# Shaping a minibinder for a methionine sulfoxide reductase

The surface this binder covers combines strands bearing hydrophobic side chains with loops carrying polar, charged and aromatic ones. It belongs to a bacterial peptide-methionine (R)-S-oxide reductase, and the 94-residue binder meets it mainly through helix 3.

Target sequence: MKIYRKPSDEVLVKMLDEISYRVTQCNAEEKPFSSIHNRNYNEGIYVDIVTKEPLFSSRCKLFTNCGWPSFSATISDDAVREFTHNICGFKFVEVRSKFGNSHLGHLFNDGPKEAGGMRYCINGAALKFVAKEDLVKEGYGEYLSFFH

Starting binder: ESMEEEIEEIIEEMEEYARRNPSAYARALLRQARRLLRIMRRARALERELDASGDESEEGRRERYALRILKRYIFERMLHMLDQLREEAERRRR

Predicted structure:
């Protein structure tokens, strides 16, 4: 099992652009339709921009017009932490990364039934994409099997 | 521009599609959209009250956070309903 360690805040301020820092560290939400990941059709995985821990596979990417990158499932059962909120009769589930504790986005139960009925709606500013062709050299070779 | 303003624009676009393609389905989606706009407005009103109070307690921060998530959820629902209406209009042209 790989260990993912969160860099110091000093490093994060230098490493991340403003929106990625505000989203992951300050619970901000990016503007809809602002992410380059919204229309990314390439095979690969999405990792936490902070720790580089794996979060989602392109195999579970949903291509809906919801304004943010969306997925039907996480890359593994324990990739994220879930926090339930209940306000005005609505339940919301916030998702954060397991190791970095980065704010990622939300989980809804309005996803496609054939894919399990769930939809992870994620700030693209929290994600870095690793293409299938780069998985082995970037240390993600165990995820190559998703794409055969 | 605020999520409320964007939602109002979405509703205007939905109204245009429904005008061109009237149906019980389009009317139902518009009713849902208008209800969500009312919820959005209530959420914003509560957020303003919390901001004016200056409450920086853990409870106050938790409530502000929940309201921000509710607003984003409503916005996402609105975008989804607009897509549903666009898909219905395309199916009717075939």
């Amino acid at each position: 099992m790989k260990i993912y360690r969160k860099p110091s805040d000093e490093v994060l301020v230098k490493m991340l652009d403003e929106i990625s820092y505000r989203v992951t560290q300050c619970n901000a939400e990016e503007k809809p339709f602002s992410s380059i990941h919204n229309r990314n059709y390439n095979e690969g995985i999405y990792v936490d921009i902070v720790t580089k821990e794996p979060l989602f596979s392109s195999r579970c990417k949903l291509f809906t017009n919801c304004g943010w990158p969306s997925f039907s499932a996480t890359i593994s059962d324990d990739a994220v932490r879930e926090f339930t909120h209940n306000i005005c009769g609505f339940k919301f589930v916030e998702v954060r990364s397991k190791f970095g504790n980065s704010h990622l986005g939300h989980l809804f139960n309005d996803g496609p039934k054939e894919a399990g009925g769930m939809r992870y709606c994620i700030n693209g500013a929290a994600l870095k994409f690793v293409a299938k062709e780069d998985l082995v050299k970037e240390g993600y070779g165990e995820y190559l099997s998703f794409f055969h | 521009e605020s999520m409320e303003e964007e939602i109002e624009e979405i509703i205007e676009e939905m109204e245009e599609y429904a005008r061109r393609n009237p149906s019980a389905y389009a009317r139902a989606l518009l009713r849902q959209a208008r209800r969500l706009l009312r919820i959005m407005r209530r959420a914003r009103a509560l957020e303003r009250e919390l901001d004016a109070s200056g409450d920086e307690s853990e409870e106050g921060r938790r409530e502000r956070y929940a309201l921000r998530i509710l607003k984003r959820y409503i916005f996402e629902r609105m975008l989804h309903m607009l897509d549903q209406l666009r898909e219905e209009a395309e199916r009717r042209r075939r």

All structures here are computed, and every shift in binding is a model's prediction rather than a measurement. Each design modifies the running best, initially the starting binder. Changes are always to the binder and lie in helix 3 unless noted.

## Around the target's Glu29 and Trp68

Does the binder gain or lose affinity with leucine 67 to proline and glutamate 76 to lysine? It is predicted to gain, and becomes the running best. Lys76 keeps glutamate's packing against the target's Trp68, Phe108 and Cys121, adding a salt bridge to Glu29 and a hydrogen bond to His106. Pro67 only grazes the target's Ile87, where leucine packed. Placing a positive charge near Glu29 plausibly helps, though the changes are not separated.

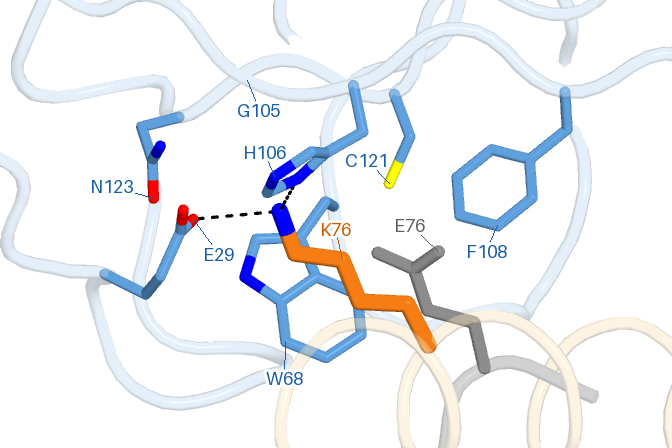
Glutamate 76 to lysine, with the old side chain gray, the new one orange, and target residues including Glu29, Trp68 and His106 blue. Each close-up shows one of several predicted models, with close polar atoms joined by dashes; only those that persist from model to model count as bonds in the text.

How would arginine 72 to lysine and lysine 76 to alanine alter engagement? Modelled engagement weakens, so both are dropped. Lys72 forms a salt bridge to the target's Glu29, but Ala76 no longer reaches Glu29, His106 or Cys121. A neighboring charge apparently cannot replace the long side chain at 76.

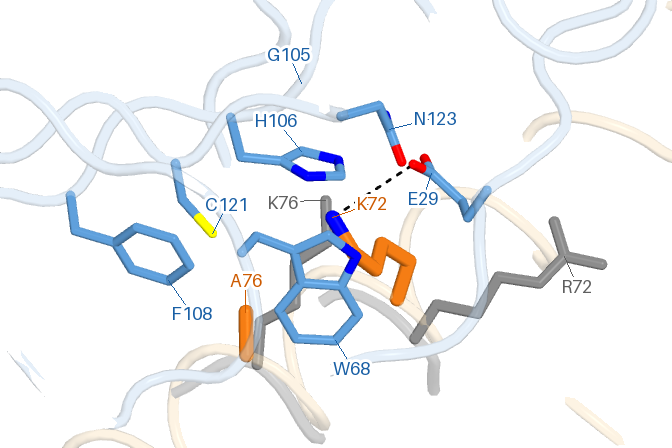
Lysine 76 to alanine and arginine 72 to lysine, near the target's Glu29, Trp68 and His106.

## The target's hydrophobic strands

Would binding be better or worse after arginine 42 to phenylalanine in helix 2, leucine 70 to tyrosine and arginine 77 to lysine? Worse, the model predicts, and none is kept. Leu70 nestles against the target's Ile87, Cys88, Phe90 and Phe92; tyrosine loses Cys88, and the binder's Ala66 leaves Ile87. Phe42 picks up Cys88 and Lys77 pairs with the target's Asp110, without an overall benefit. Tyrosine may be too bulky here.

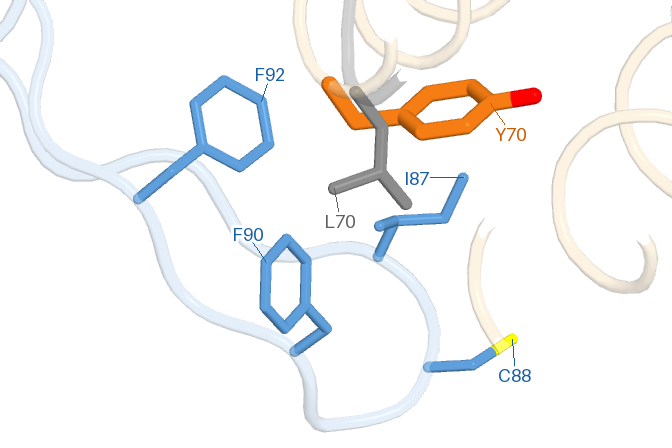
Leucine 70 to tyrosine, beside the target's Ile87, Cys88, Phe90 and Phe92.

What happens to binding with leucine 70 to glutamate and arginine 86 to tyrosine? Predicted binding falls sharply, and the design is discarded. The model cannot place the binder reliably, leaving no new contacts to read. Arg86 only brushed the target's Asn65, so the likelier cause is a charge forced into the greasy patch around Leu70.

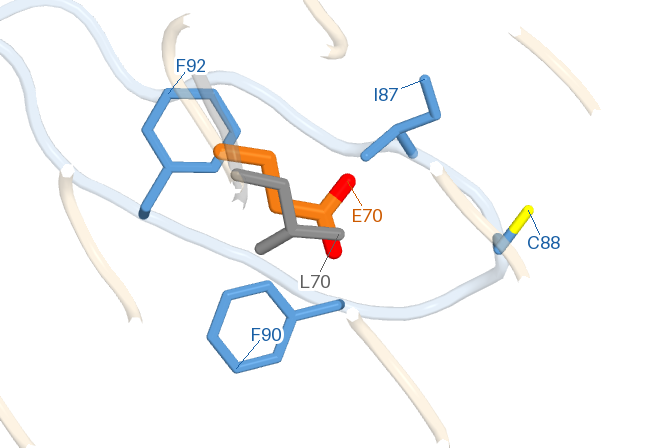
Leucine 70 to glutamate, with the target's Ile87, Cys88, Phe90 and Phe92.

Is affinity gained or lost with isoleucine 69 to methionine? Computed affinity rises, giving a new running best. Isoleucine rests on the target's Phe92; methionine keeps that contact and extends to His85 and Glu94. Its longer, flexible chain probably follows this surface more closely.

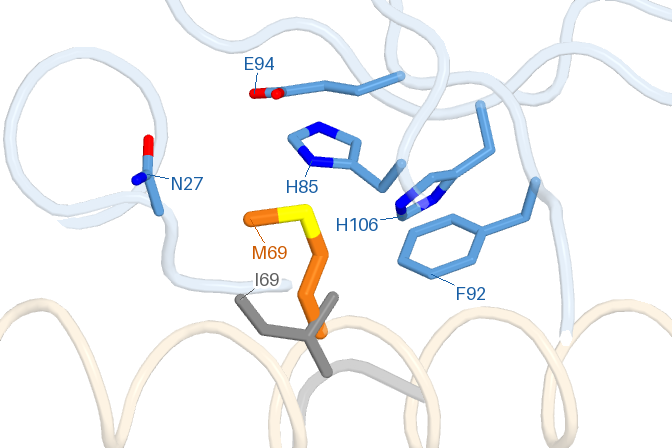
Isoleucine 69 to methionine, near the target's His85, Phe92 and Glu94.

## Where the target's strands meet its loops

How does engagement respond to tyrosine 73 to valine, phenylalanine 75 to tyrosine and histidine 80 to tyrosine? It strengthens in the prediction, and all three enter the running best. Val73 gives up the target's Phe90 but retains Phe92, His106 and Phe108. Tyr75 lies on the target's Pro32 and Trp68, as phenylalanine did. Tyr80 preserves histidine's packing on Asp110 and Arg119 and its hydrogen bond to the Asp110 backbone, while also reaching the target's Thr64 and Cys66. That wider coverage may help, but the credit cannot be divided.

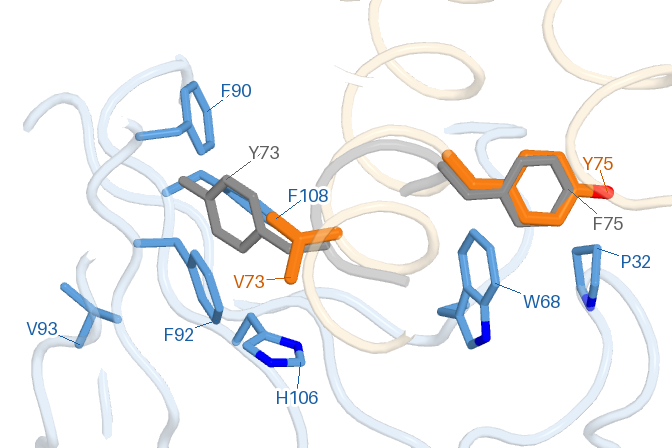
Tyrosine 73 to valine and phenylalanine 75 to tyrosine, with the target's Pro32, Trp68, Phe92, His106 and Phe108.

Would the binder hold better or worse after arginine 42 to lysine in helix 2 and leucine 79 to isoleucine? Neither; predicted binding is similar, and the running best stands. Lys42 loses arginine's hydrogen bond to the backbone of the target's Cys88, while Ile79 adds the target's Phe33 and Cys66 to leucine's Pro32 and Trp68. The effects may cancel, or both may be small.

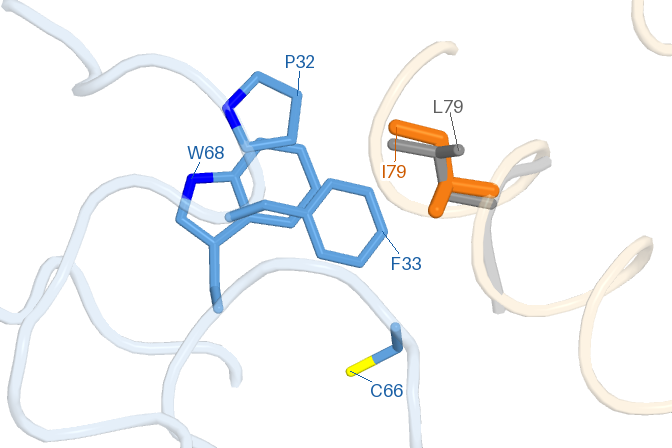
Leucine 79 to isoleucine, among the target's Pro32, Phe33, Cys66 and Trp68.

What becomes of binding with arginine 77 to asparagine? It is expected to drop, so arginine stays. Both residues touch the target's Phe108, but asparagine trades the salt bridge with Asp110 for a hydrogen bond to Arg119. A short, neutral side chain seems a poorer partner for that acidic residue.

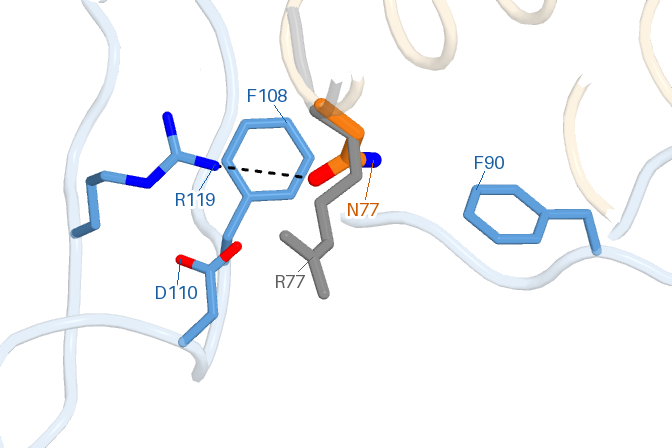
Arginine 77 to asparagine, near the target's Phe108, Asp110 and Arg119.

Do proline 67 to phenylalanine and leucine 79 to tyrosine raise or lower affinity? They lower predicted affinity and are set aside. Phe67 settles on the target's Ile87 and Cys88, which proline scarcely engaged, and Tyr79 adds Phe33. However, the binder's Arg77 loses its salt bridge to Asp110, perhaps because the larger rings shift the helix.

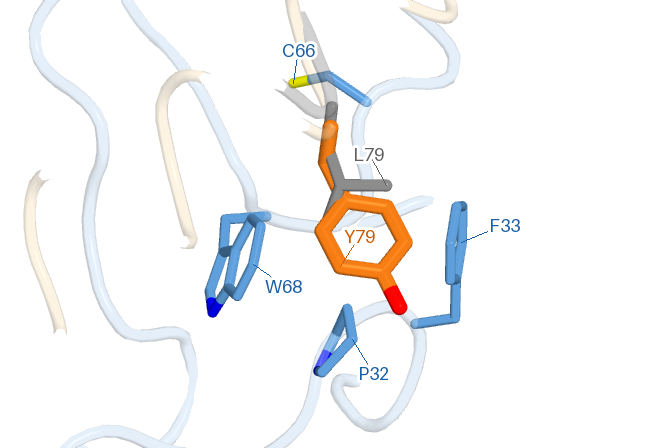
Leucine 79 to tyrosine, beside the target's Pro32, Phe33 and Trp68.

## The target's charged residues

What does lysine 76 to phenylalanine do to engagement? It greatly weakens modelled engagement, so lysine remains. The ring touches the same target residues, Glu29, Trp68, His106, Phe108 and Cys121, but forms neither the salt bridge nor the hydrogen bond. Despite its aromatic walls, this site appears to need a positive, hydrogen-bonding tip.

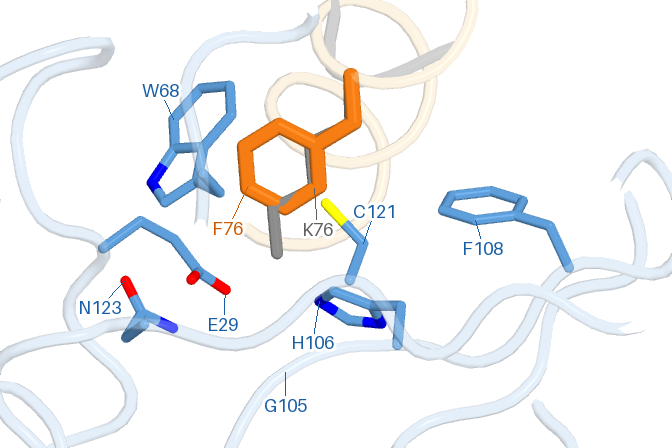
Lysine 76 to phenylalanine, among the target's Glu29, Trp68, His106, Phe108 and Cys121.

Is binding better or worse after tyrosine 80 to threonine and aspartate 83 to serine? Worse, by prediction, and neither is adopted. Thr80 hydrogen bonds to the target's Arg119 but abandons Thr64, Cys66 and Asp110. Ser83 loses aspartate's hydrogen bond to the backbone of the target's Asn65. The smaller side chains seem to leave these loops poorly covered.

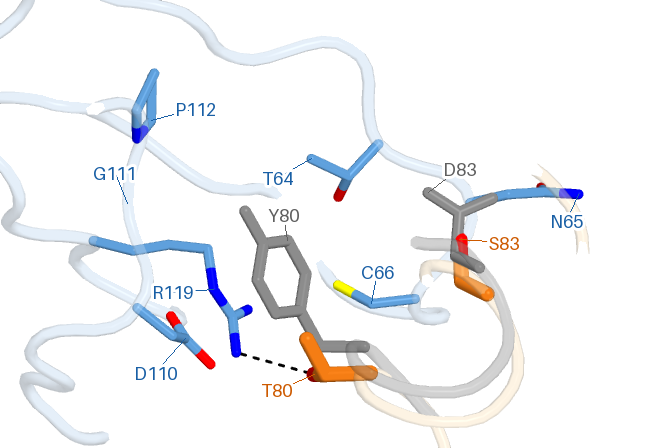
Tyrosine 80 to threonine and aspartate 83 to serine, near the target's Thr64, Asn65, Cys66, Asp110 and Arg119.

What happens to binding with arginine 77 to lysine alone? It likely stays put, the model suggests, and arginine is retained. Lysine preserves both the packing on the target's Phe108 and the salt bridge to Asp110, so either long, positive side chain appears to serve.

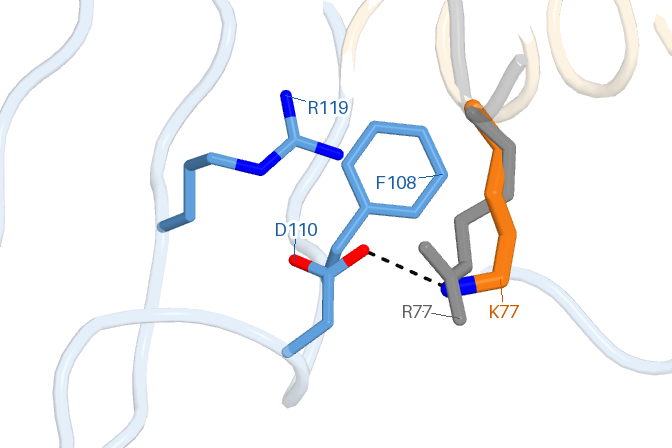
Arginine 77 to lysine, with the target's Phe108, Asp110 and Arg119.

## The rim near the target's Asn27 and Pro32

Does tyrosine 75 to alanine gain or lose affinity? It loses computed affinity, and tyrosine stays. The ring covers the target's Pro32 and Trp68, whereas alanine makes no lasting contact. Those flat, nonpolar faces probably need a broad side chain.

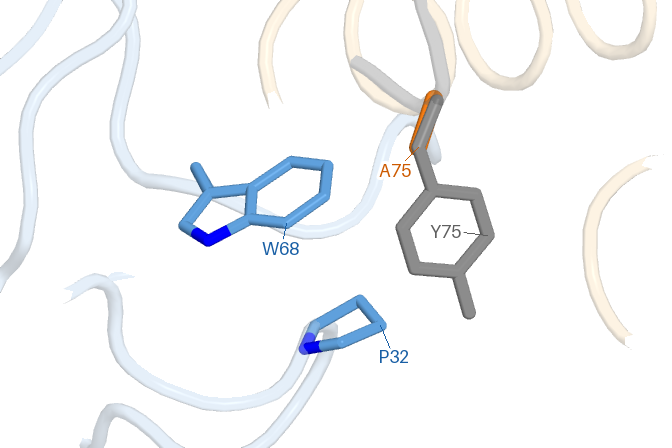
Tyrosine 75 to alanine, beside the target's Pro32 and Trp68.

How would alanine 66 to valine, tyrosine 75 to serine and glutamine 84 to lysine affect engagement? Predicted engagement weakens, and none carries forward. Val66 still rests on the target's Ile87, and Lys84 loses only a glancing contact with Asp110. Ser75 leaves the target's Pro32 and merely skims Trp68, echoing alanine and making the missing ring the likeliest cause.

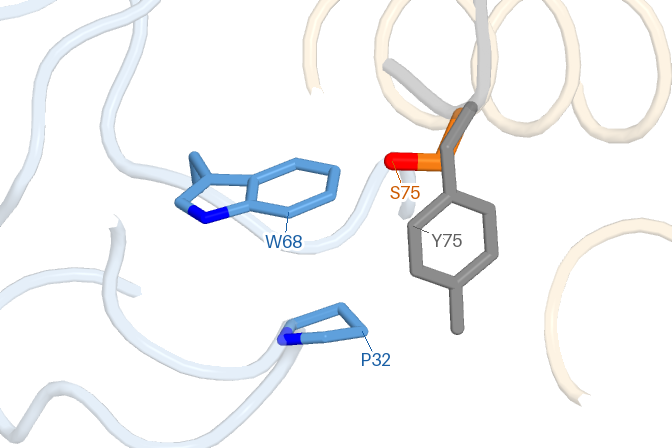
Tyrosine 75 to serine, beside the target's Pro32 and Trp68.

Would the binder do better or worse after tyrosine 65 to methionine? Neither; modelled binding is about the same, and tyrosine is kept. It only brushes the target's Asn27, and methionine finds no stable partner, so this position seems to contribute little.

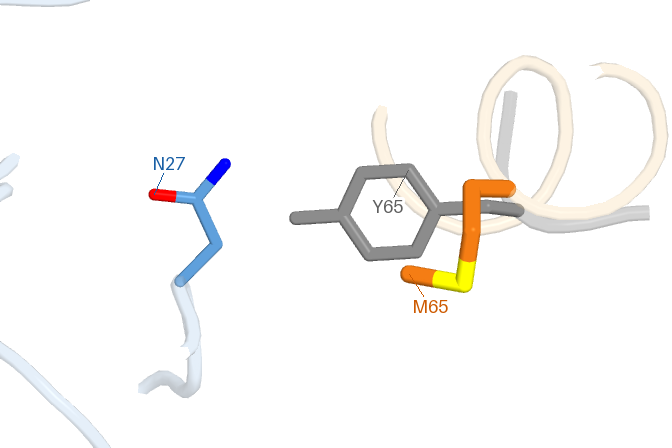
Tyrosine 65 to methionine, near the target's Asn27.

## What this target wants from a binder

The best design overall carries Pro67, Met69, Val73, Tyr75, Lys76 and Tyr80. It is predicted to bind far better than the starting binder, with a confidently modelled interface.

Final binder: ESMEEEIEEIIEEMEEYARRNPSAYARALLRQARRLLRIMRRARALERELDASGDESEEGRRERYAPRMLKRVIYKRMLYMLDQLREEAERRRR

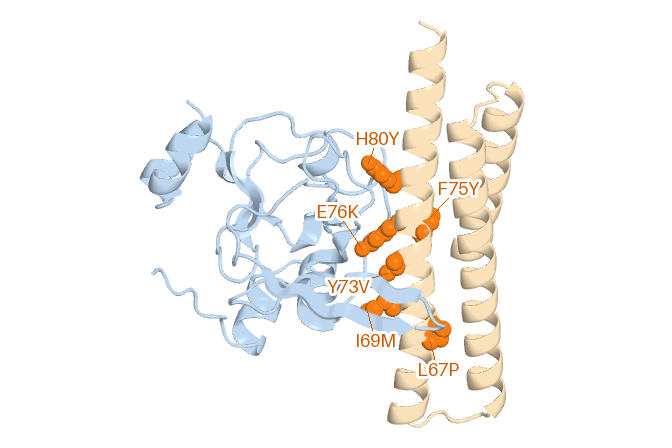
The whole final complex, with the target pale blue, the binder pale orange, and side chains that differ from the start as orange spheres.

The predictions favor nonpolar binder residues over the target's hydrophobic strands: flexible methionine at 69 and leucine at 70, with valine accommodated at 73. They favor lysine at 76, reaching the target's Glu29 and His106, and arginine or lysine at 77, facing Asp110. Position 75 wants an aromatic ring over the target's Pro32 and Trp68. Tyr80 and Asp83 appear to suit the loops around the target's Asn65 and Asp110, though their separate contributions are unresolved.

The predictions argue against removing the positive charge at 76 or 77 and against shrinking 75. Less certainly, because those changes came with others, they discourage charge or a bulky ring at 70 and smaller residues at 80 and 83.